Designing a minibinder against a Flavobacteriaceae general stress protein

The target is a general stress protein from Flavobacteriaceae, possibly a single domain of it: MGLFDSFLHNETPKWPGFSLESMAQLEELIESSFSIPQLVFKHSTRCSISRYVLNDFISGYSFSAPDFGAWYLDLLNFRSISNAVAERLEVTHQSPQLLVIKNGKVVAHGSHEQINSLALSSFLN

The starting binder has 84 residues: QLLFNEDGRPVWFHGKDKDGKTYTVMILVEGNGLLIHMASSDDEDVDVAEIPYDPNETEETNRKALEILREWAEKYGIELERVQ

Predicted starting complex, target first:
């Protein structure tokens, strides 16, 4: 079975950080971004491209605390949180999308093919 | 030349229709198949195609992939542009 077929039929991938599921958590990650850069990965669980990109991101992710706070956002179940992220951080919604947040602001973002081209090490404190 | 990478890395296209809605296409070699997926900015799978991939017949595989992209460009009224 090929990699793409496997990703299309698999359960939700294991995320190496937190799941963003509440407004309180959104405020927490924004506040934490003043100390440690924060990542938000928006994922649509019904989108095959989004699943591929997420799995590729996870497989190449080599960071840990205190490098980044890493947050997974399930767009299907938490649409209102996704809307709040786009509005509060002033970045047009895309799916999949990765946001890099420092000092309460998005300092980099990418969608689709751009996500795994972001040089995350360049955002370390 | 080829619309896919034989090493398994995806090839990507972007497109926009007349209303300004954006689309993304991902082409991936997977085992004995070439998977072609299109999604819209509305977080939805719009179309999918799978064609046989034979490493000894890459030109034919590429021709079939090009036919799919041309059909989708017409069907959805989009202009596709390779981005990676």
């Amino acid at each position: 079975m090929g990699l793409f077929d496997s990703f299309l039929h698999n359960e939700t991938p294991k995320w190496p950080g937190f799941s963003l599921e509440s407004m309180a958590q959104l405020e927490e990650l924004i506040e934490s971004s003043f100390s440690i850069p924060q990542l938000v990965f928006k994922h649509s669980t019904r989108c095959s491209i989004s699943r591929y990109v997420l799995n590729d991101f996870i497989s190449g992710y080599s960071f840990s605390a205190p490098d980044f706070g890493a947050w997974y956002l399930d767009l299907l179940n938490f649409r209102s949180i996704s809307n709040a992220v786009a509005e509060r951080l002033e970045v047009t919604h895309q799916s999949p999308q990765l946001l890099v947040i420092k000092n309460g602001k998005v300092v980099a973002h990418g969608s689709h093919e751009q996500i795994n081209s972001l040089a995350l090490s360049s955002f370390l404190n | 030349q080829l619309l896919f990478n034989e090493d398994g890395r995806p090839v990507w296209f972007h497109g926009k229709d007349k209303d300004g809605k954006t689309y993304t296409v991902m082409i991936l070699v997977e085992g004995n198949g070439l998977l072609i997926h299109m999604a819209s900015s509305d977080d939805e799978d719009v179309d999918v195609a799978e064609i046989p991939y034979d490493p000894n017949e890459t030109e034919e595989t590429n021709r079939k992939a090009l036919e799919i992209l041309r059909e989708w460009a017409e069907k959805y009224g989009i202009e596709l542009e390779r981005v990676q």

At the site, the binder's strands lie against the target's helical residues F4, I49, Y52 and V53 and its loop residues H112 and E113. A binder loop carrying D43 and D45 meets a more polar patch, the target's S44, C47, S48, H93 and S95. Every structure and binding effect here is computed, not measured. Each variant mutates the working design, the best binder so far, and is compared with it.

What does H14T do in the binder's first strand? Result: it is predicted to weaken binding greatly. H14 hydrogen-bonds to the target's E113, while threonine, probably too short to reach, holds no steady contact. The binder's W12 also loses the target's H112, and its Q84 loses E113. The working design keeps H14.

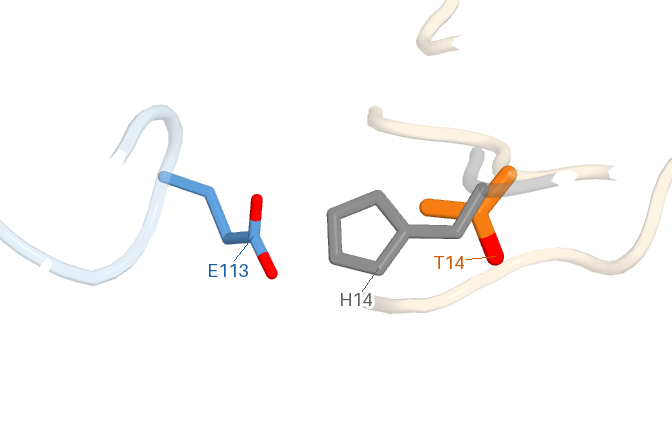
H14T beside the target's E113, with the old side chain gray, the new one orange and target residues blue. Dashes in these pictures mark polar contacts in a single prediction; a bond that most other predictions lack is treated as absent in the text.

How does A39Q fare in the third strand? Result: the prediction is about level. Alanine only grazes the target's C47 and I49, whereas glutamine packs against C47 and hydrogen-bonds to the backbone of S95. The binder's D43 loses its own bond to S95, so gain and loss may cancel. A39 stays.

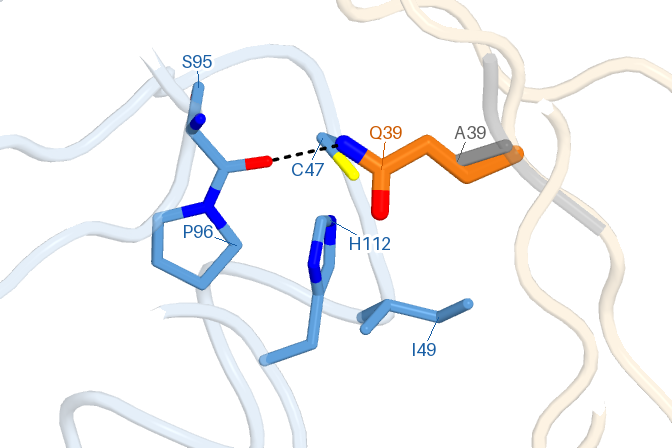
A39Q with the target's C47, I49, S95, P96 and H112.

What follows from D43E, which lengthens an acid in the binder's loop? Result: it is predicted to strengthen binding. Aspartate packs against the target's S44 and S95 and hydrogen-bonds to H93 and S95. Glutamate keeps the H93 bond and S95 packing, and adds a backbone hydrogen bond to S44 and a salt bridge with R79. Its extra carbon plausibly brings the charge within reach of that arginine. E43 enters the working design.

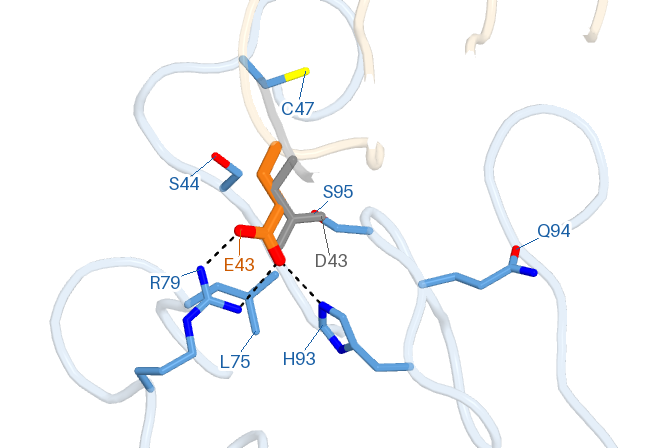
D43E among the target's S44, L75, R79, H93 and S95.

What about L28I in the second strand with A39S in the third? Result: the pair comes out ahead in the prediction. L28 now rests only on the target's Y52, while branched isoleucine covers both F4 and Y52. Serine, like alanine, merely brushes the target's C47 and I49, and smaller contacts come and go elsewhere. The hydrophobic packing is a plausible cause, but neither mutation is tested alone. Both are carried forward.

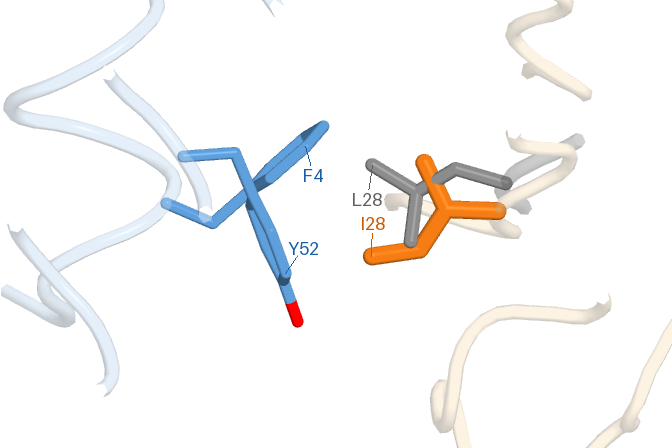
L28I with the target's F4 and Y52.

What happens if E43D now restores the loop's aspartate? Result: the variant falls behind in the prediction. The binder shifts, and D43 has no steady partner where glutamate held the target's S44, R79, H93 and S95. The binder's D45 also loses the target's C47 and S48. Despite new contacts from the binder's H37 and E44, the longer acid seems to seat this loop better, and E43 stays.

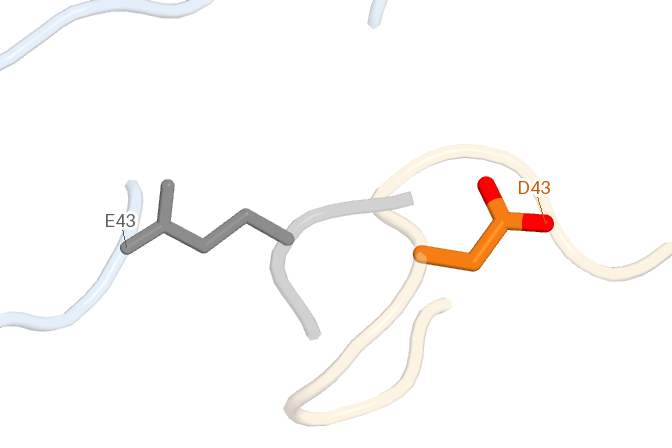
E43D, with the old binder laid onto the new pose and no target residue near enough to draw.

How do P10M, in a loop, and E30Y, in the second strand, fare together? Result: they come out far behind in the prediction. P10 packs against the target's Y52, and E30 against F4, near the like charge of D5. The variant cannot be placed reliably on the target, so there are no new contacts to explain the loss or divide the blame. Neither is kept.

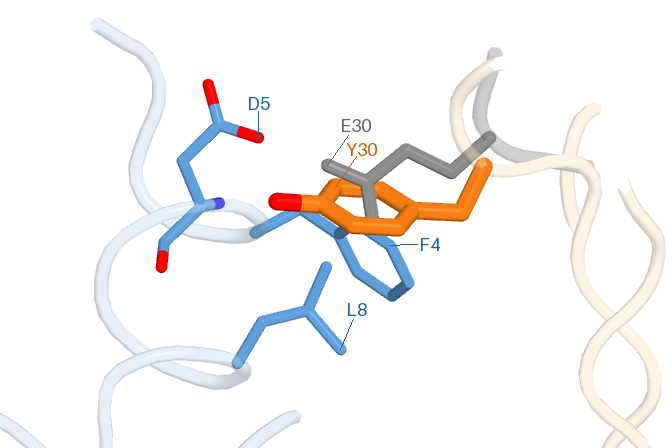
E30Y near the target's F4, D5 and L8, with the variant laid onto the earlier design's pose.

What does D19N do in another binder loop? Result: predicted binding is essentially unchanged. Neither the acid nor the amide makes steady contact with the target, which may be why removing the charge matters so little. D19 remains.

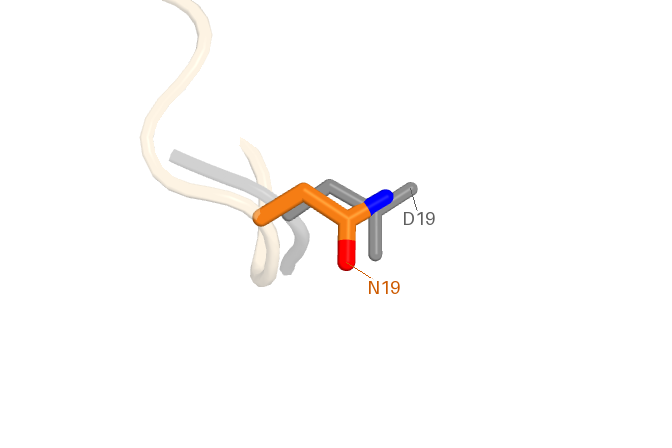
D19N, with no target residue close enough to show.

Suppose E30V in the second strand accompanies E43D in the loop? Result: the combination is predicted to weaken binding. Valine removes the acid near the target's D5 and packs against F7 instead of F4. But D43 again loses all of glutamate's contacts, the binder shifts, and its D45 lets go of the target's C47 and S48. This resembles E43D alone, so any benefit from valine is hidden. Both are dropped.

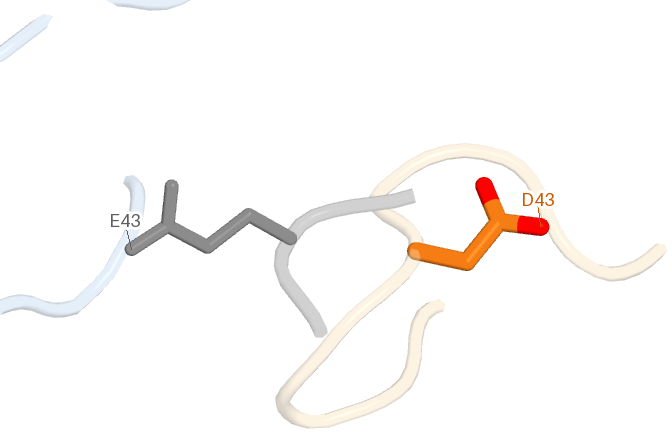
E43D, with the old binder overlaid on the new pose and no target residue within drawing range.

What comes of E30D, L35A and Q84I in the strands, with E43N in the loop? Result: this variant trails in the prediction. D30 only grazes the target's L3, F4 and D5. A35 packs against the target's F4, where leucine brushed L8, and I84 rests on E113 as glutamine did. Short, neutral N43 loses glutamate's partners, and the shifted binder's D45 leaves the target's C47 and S48. The loop is a likely cause, though not isolated, and nothing is kept.

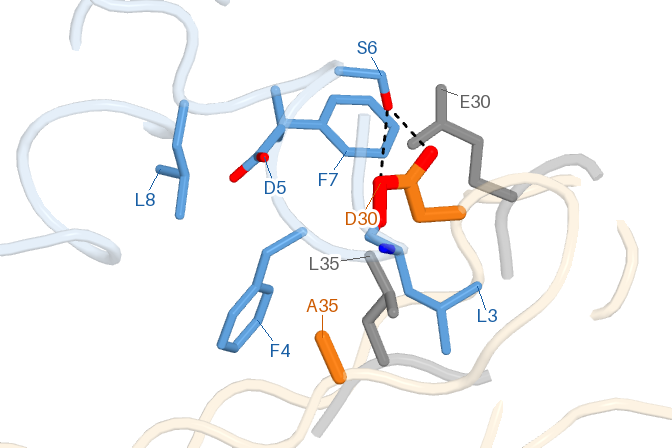
E30D and L35A beside the target's L3, F4, D5, S6, F7 and L8.

How about M26I in the second strand with D45Q in the loop? Result: a large loss of binding is predicted. Methionine spans the target's I49 and Y52, but isoleucine reaches only I49. D45 packs against the target's C47 and hydrogen-bonds to both the backbone and side chain of S48, a job suited to a short carboxylate, while glutamine finds no steady partner. The binder shifts, and its E43 loses the target's S44, R79 and H93. Either mutation could be responsible, and both are discarded.

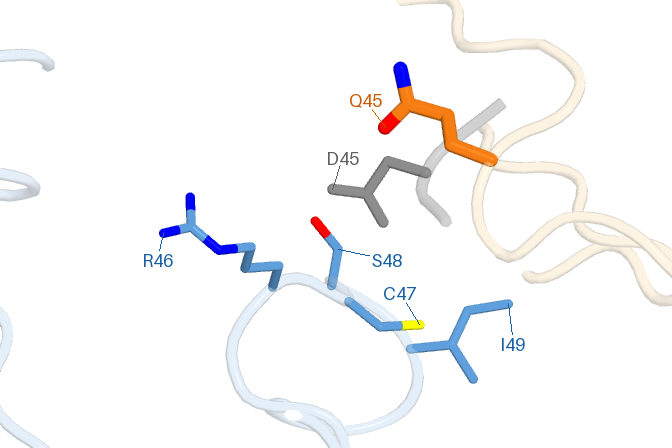
D45Q with the target's R46, C47, S48 and I49.

What if P10M in the loop is paired with H14N in the first strand? Result: the prediction puts this variant far behind. It replaces the proline resting on the target's Y52 and the histidine bonded to E113, and no trustworthy complex emerges. Losing proline's rigidity or histidine's reach might each matter, but there are no contacts to tell us. P10 and H14 stay.

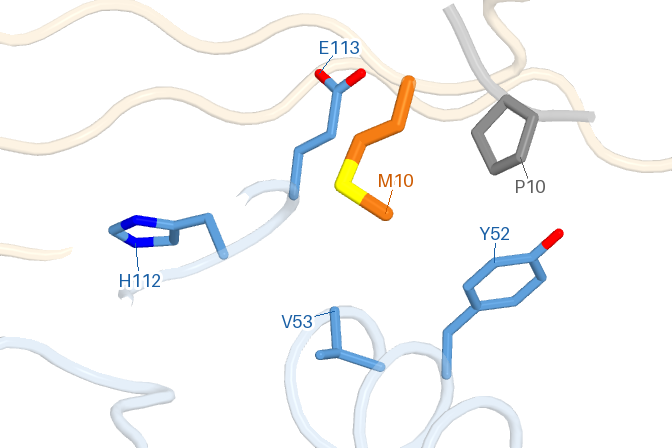
P10M with the target's Y52, V53, H112 and E113.

What is the effect of E30Q in the second strand with E43K in the loop? Result: binding is predicted to weaken. Q30 gives up the target's F4, and K43 keeps none of glutamate's contacts. A positive side chain should be a poor partner for the target's R79. The binder shifts, and its D45 stops packing against the target's C47 and S48. Neither mutation is adopted.

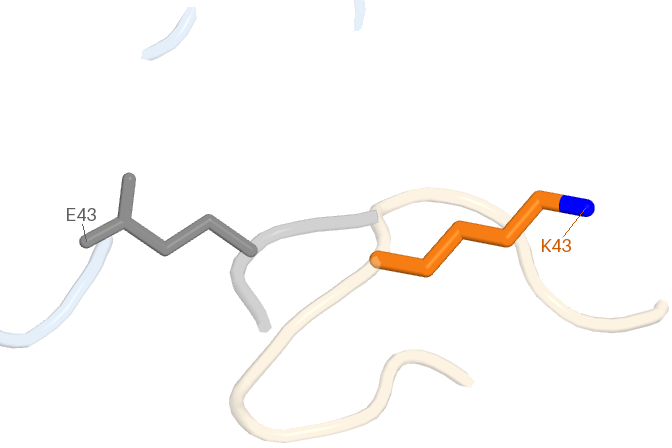
E43K, with the old binder laid onto the new pose and no target residue close enough to appear.

How do E43V in the loop and Q84Y at the end of the fifth strand compare? Result: they fall far behind in the prediction. Valine's side chain cannot form glutamate's bonds to the target's R79 and H93, and it has no steady contact. Tyrosine loses glutamine's packing against the target's E113. The binder shifts and its D45 loosens on the target's S48. The two effects cannot be separated, and both mutations are dropped.

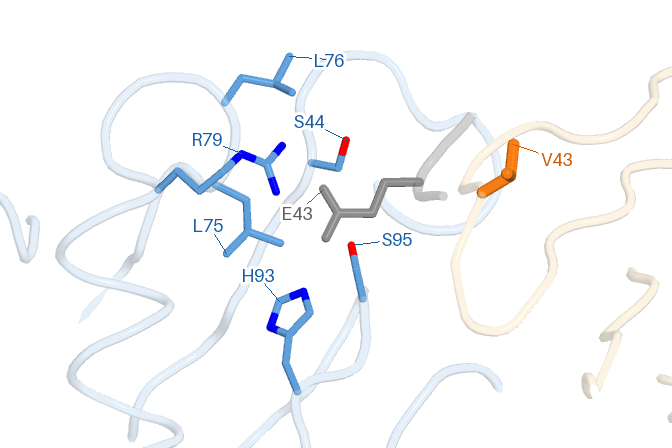
E43V among the target's S44, L75, L76, R79, H93 and S95.

And E43P in the loop with V83I in the fifth strand? Result: the pair is predicted to weaken binding sharply. I83 packs against the target's E113 just as valine does. Proline keeps the backbone bond to the target's S44 and the packing on S95, but loses R79 and H93. This suggests that occupying the spot is not enough without the polar side chain, although V83I may contribute. The working design stands.

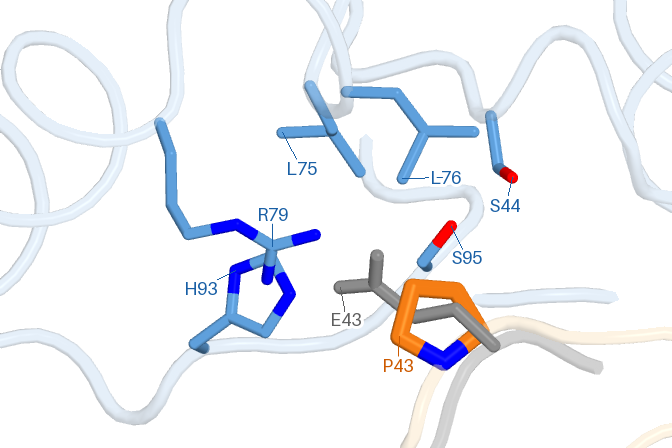
E43P with the target's S44, L75, L76, R79, H93 and S95.

What does Q84E do alone at the binder's C-terminus? Result: it makes little difference to the prediction. Glutamate loses glutamine's contact with the target's E113, as like charges might, while the binder's H14 gains packing against the target's H112. The terminal contact appears dispensable, but Q84 is retained.

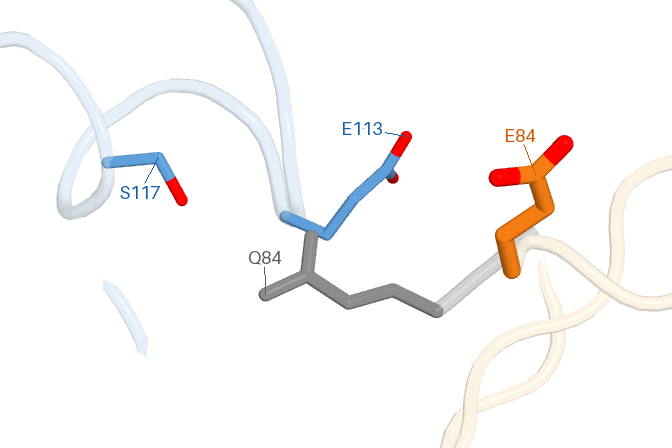
Q84E near the target's E113 and S117.

What happens with E30W and L35A, on the second and third strands? Result: they are predicted to strengthen binding. Tryptophan removes the acid near the target's D5 and spreads across L3, F4, F7 and Y52, where glutamate packed only against F4. A35 trades a glancing touch on the target's L8 for packing against F4, which the binder's M26 and H37 also reach. The broader hydrophobic cover may outweigh the loss of E43's bonds to the target's S44 and R79. Neither mutation is isolated, and both join the working design.

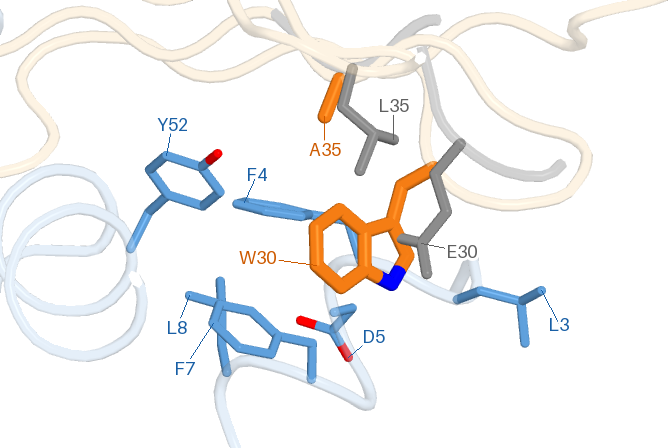
E30W and L35A with the target's L3, F4, D5, F7, L8 and Y52.

How does H37F fare in the third strand? Result: the variant roughly ties in the prediction. Histidine packs against the target's F4 and S48 and hydrogen-bonds to S48. Phenylalanine gives up that bond but extends the packing to F7 and I49. Meanwhile the binder's M26 and I28 lose the target's F4, and its W30 loses L3, so the exchanges may balance. H37 stays.

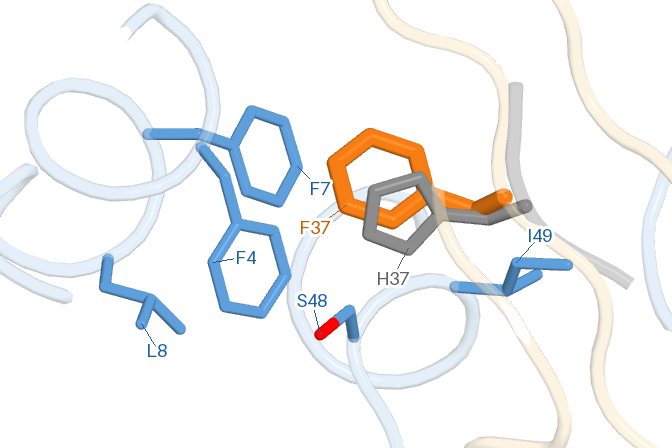
H37F with the target's F4, F7, L8, S48 and I49.

What if H37F comes with I27V and A35L in the strands and N32T in a loop? Result: the set comes out ahead in the prediction. F37 again covers the target's F4, F7, S48 and I49, and the restored L35 reaches L3, F4 and F7, where alanine met only F4. Position 27 has no steady contact before or after, and position 32 only grazes the target's L3. Since H37F alone is neutral, leucine and phenylalanine may work together, though the quieter mutations could also matter. All four are kept.

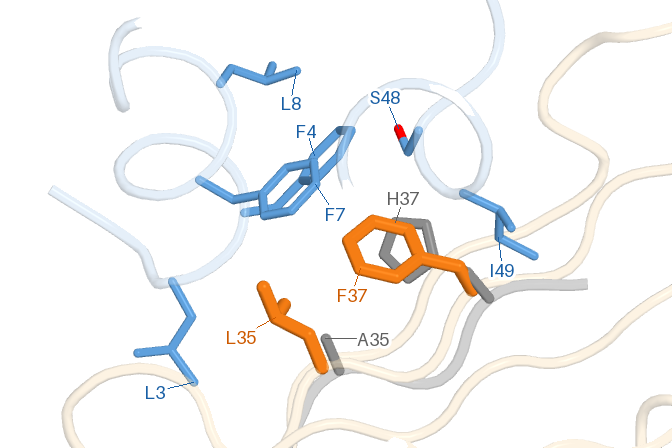
H37F and A35L with the target's L3, F4, F7, L8, S48 and I49.

That variant is the best overall, with a confidently modelled interface and a prediction far ahead of the start. It carries I27V, L28I, E30W, N32T, H37F, A39S and D43E: QLLFNEDGRPVWFHGKDKDGKTYTVMVIVWGTGLLIFMSSSDEEDVDVAEIPYDPNETEETNRKALEILREWAEKYGIELERVQ

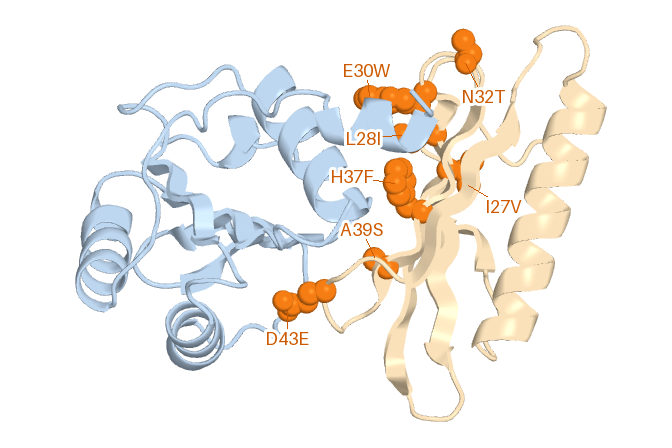
The whole final complex, with the target pale blue, the binder pale orange and side chains that differ from the start as orange spheres.

What, then, does this target want? The predictions favor broad hydrophobic cover of its L3, F4, F7, I49 and Y52, supplied by the binder's M26, I28, W30, L35 and F37, with P10 and W12 alongside. In the final model, W30 packs against the target's F7 and N10 and hydrogen-bonds to S6. The gains on this face come in combinations, so no single residue can claim them.

The predictions also favor an acidic binder loop: a long glutamate at 43 for the target's R79 and H93, and a short aspartate at 45 for S48, with E44 pairing with the target's R46 in the final model. At the other edge, they favor histidine at binder position 14, bonded to the target's E113.

They argue against shortening H14 or replacing E43, since every variant that does either falls behind. Replacing P10, M26 or D45 also looks risky, though these are changed only alongside other mutations. D19N, A39Q and Q84E offer no predicted gain.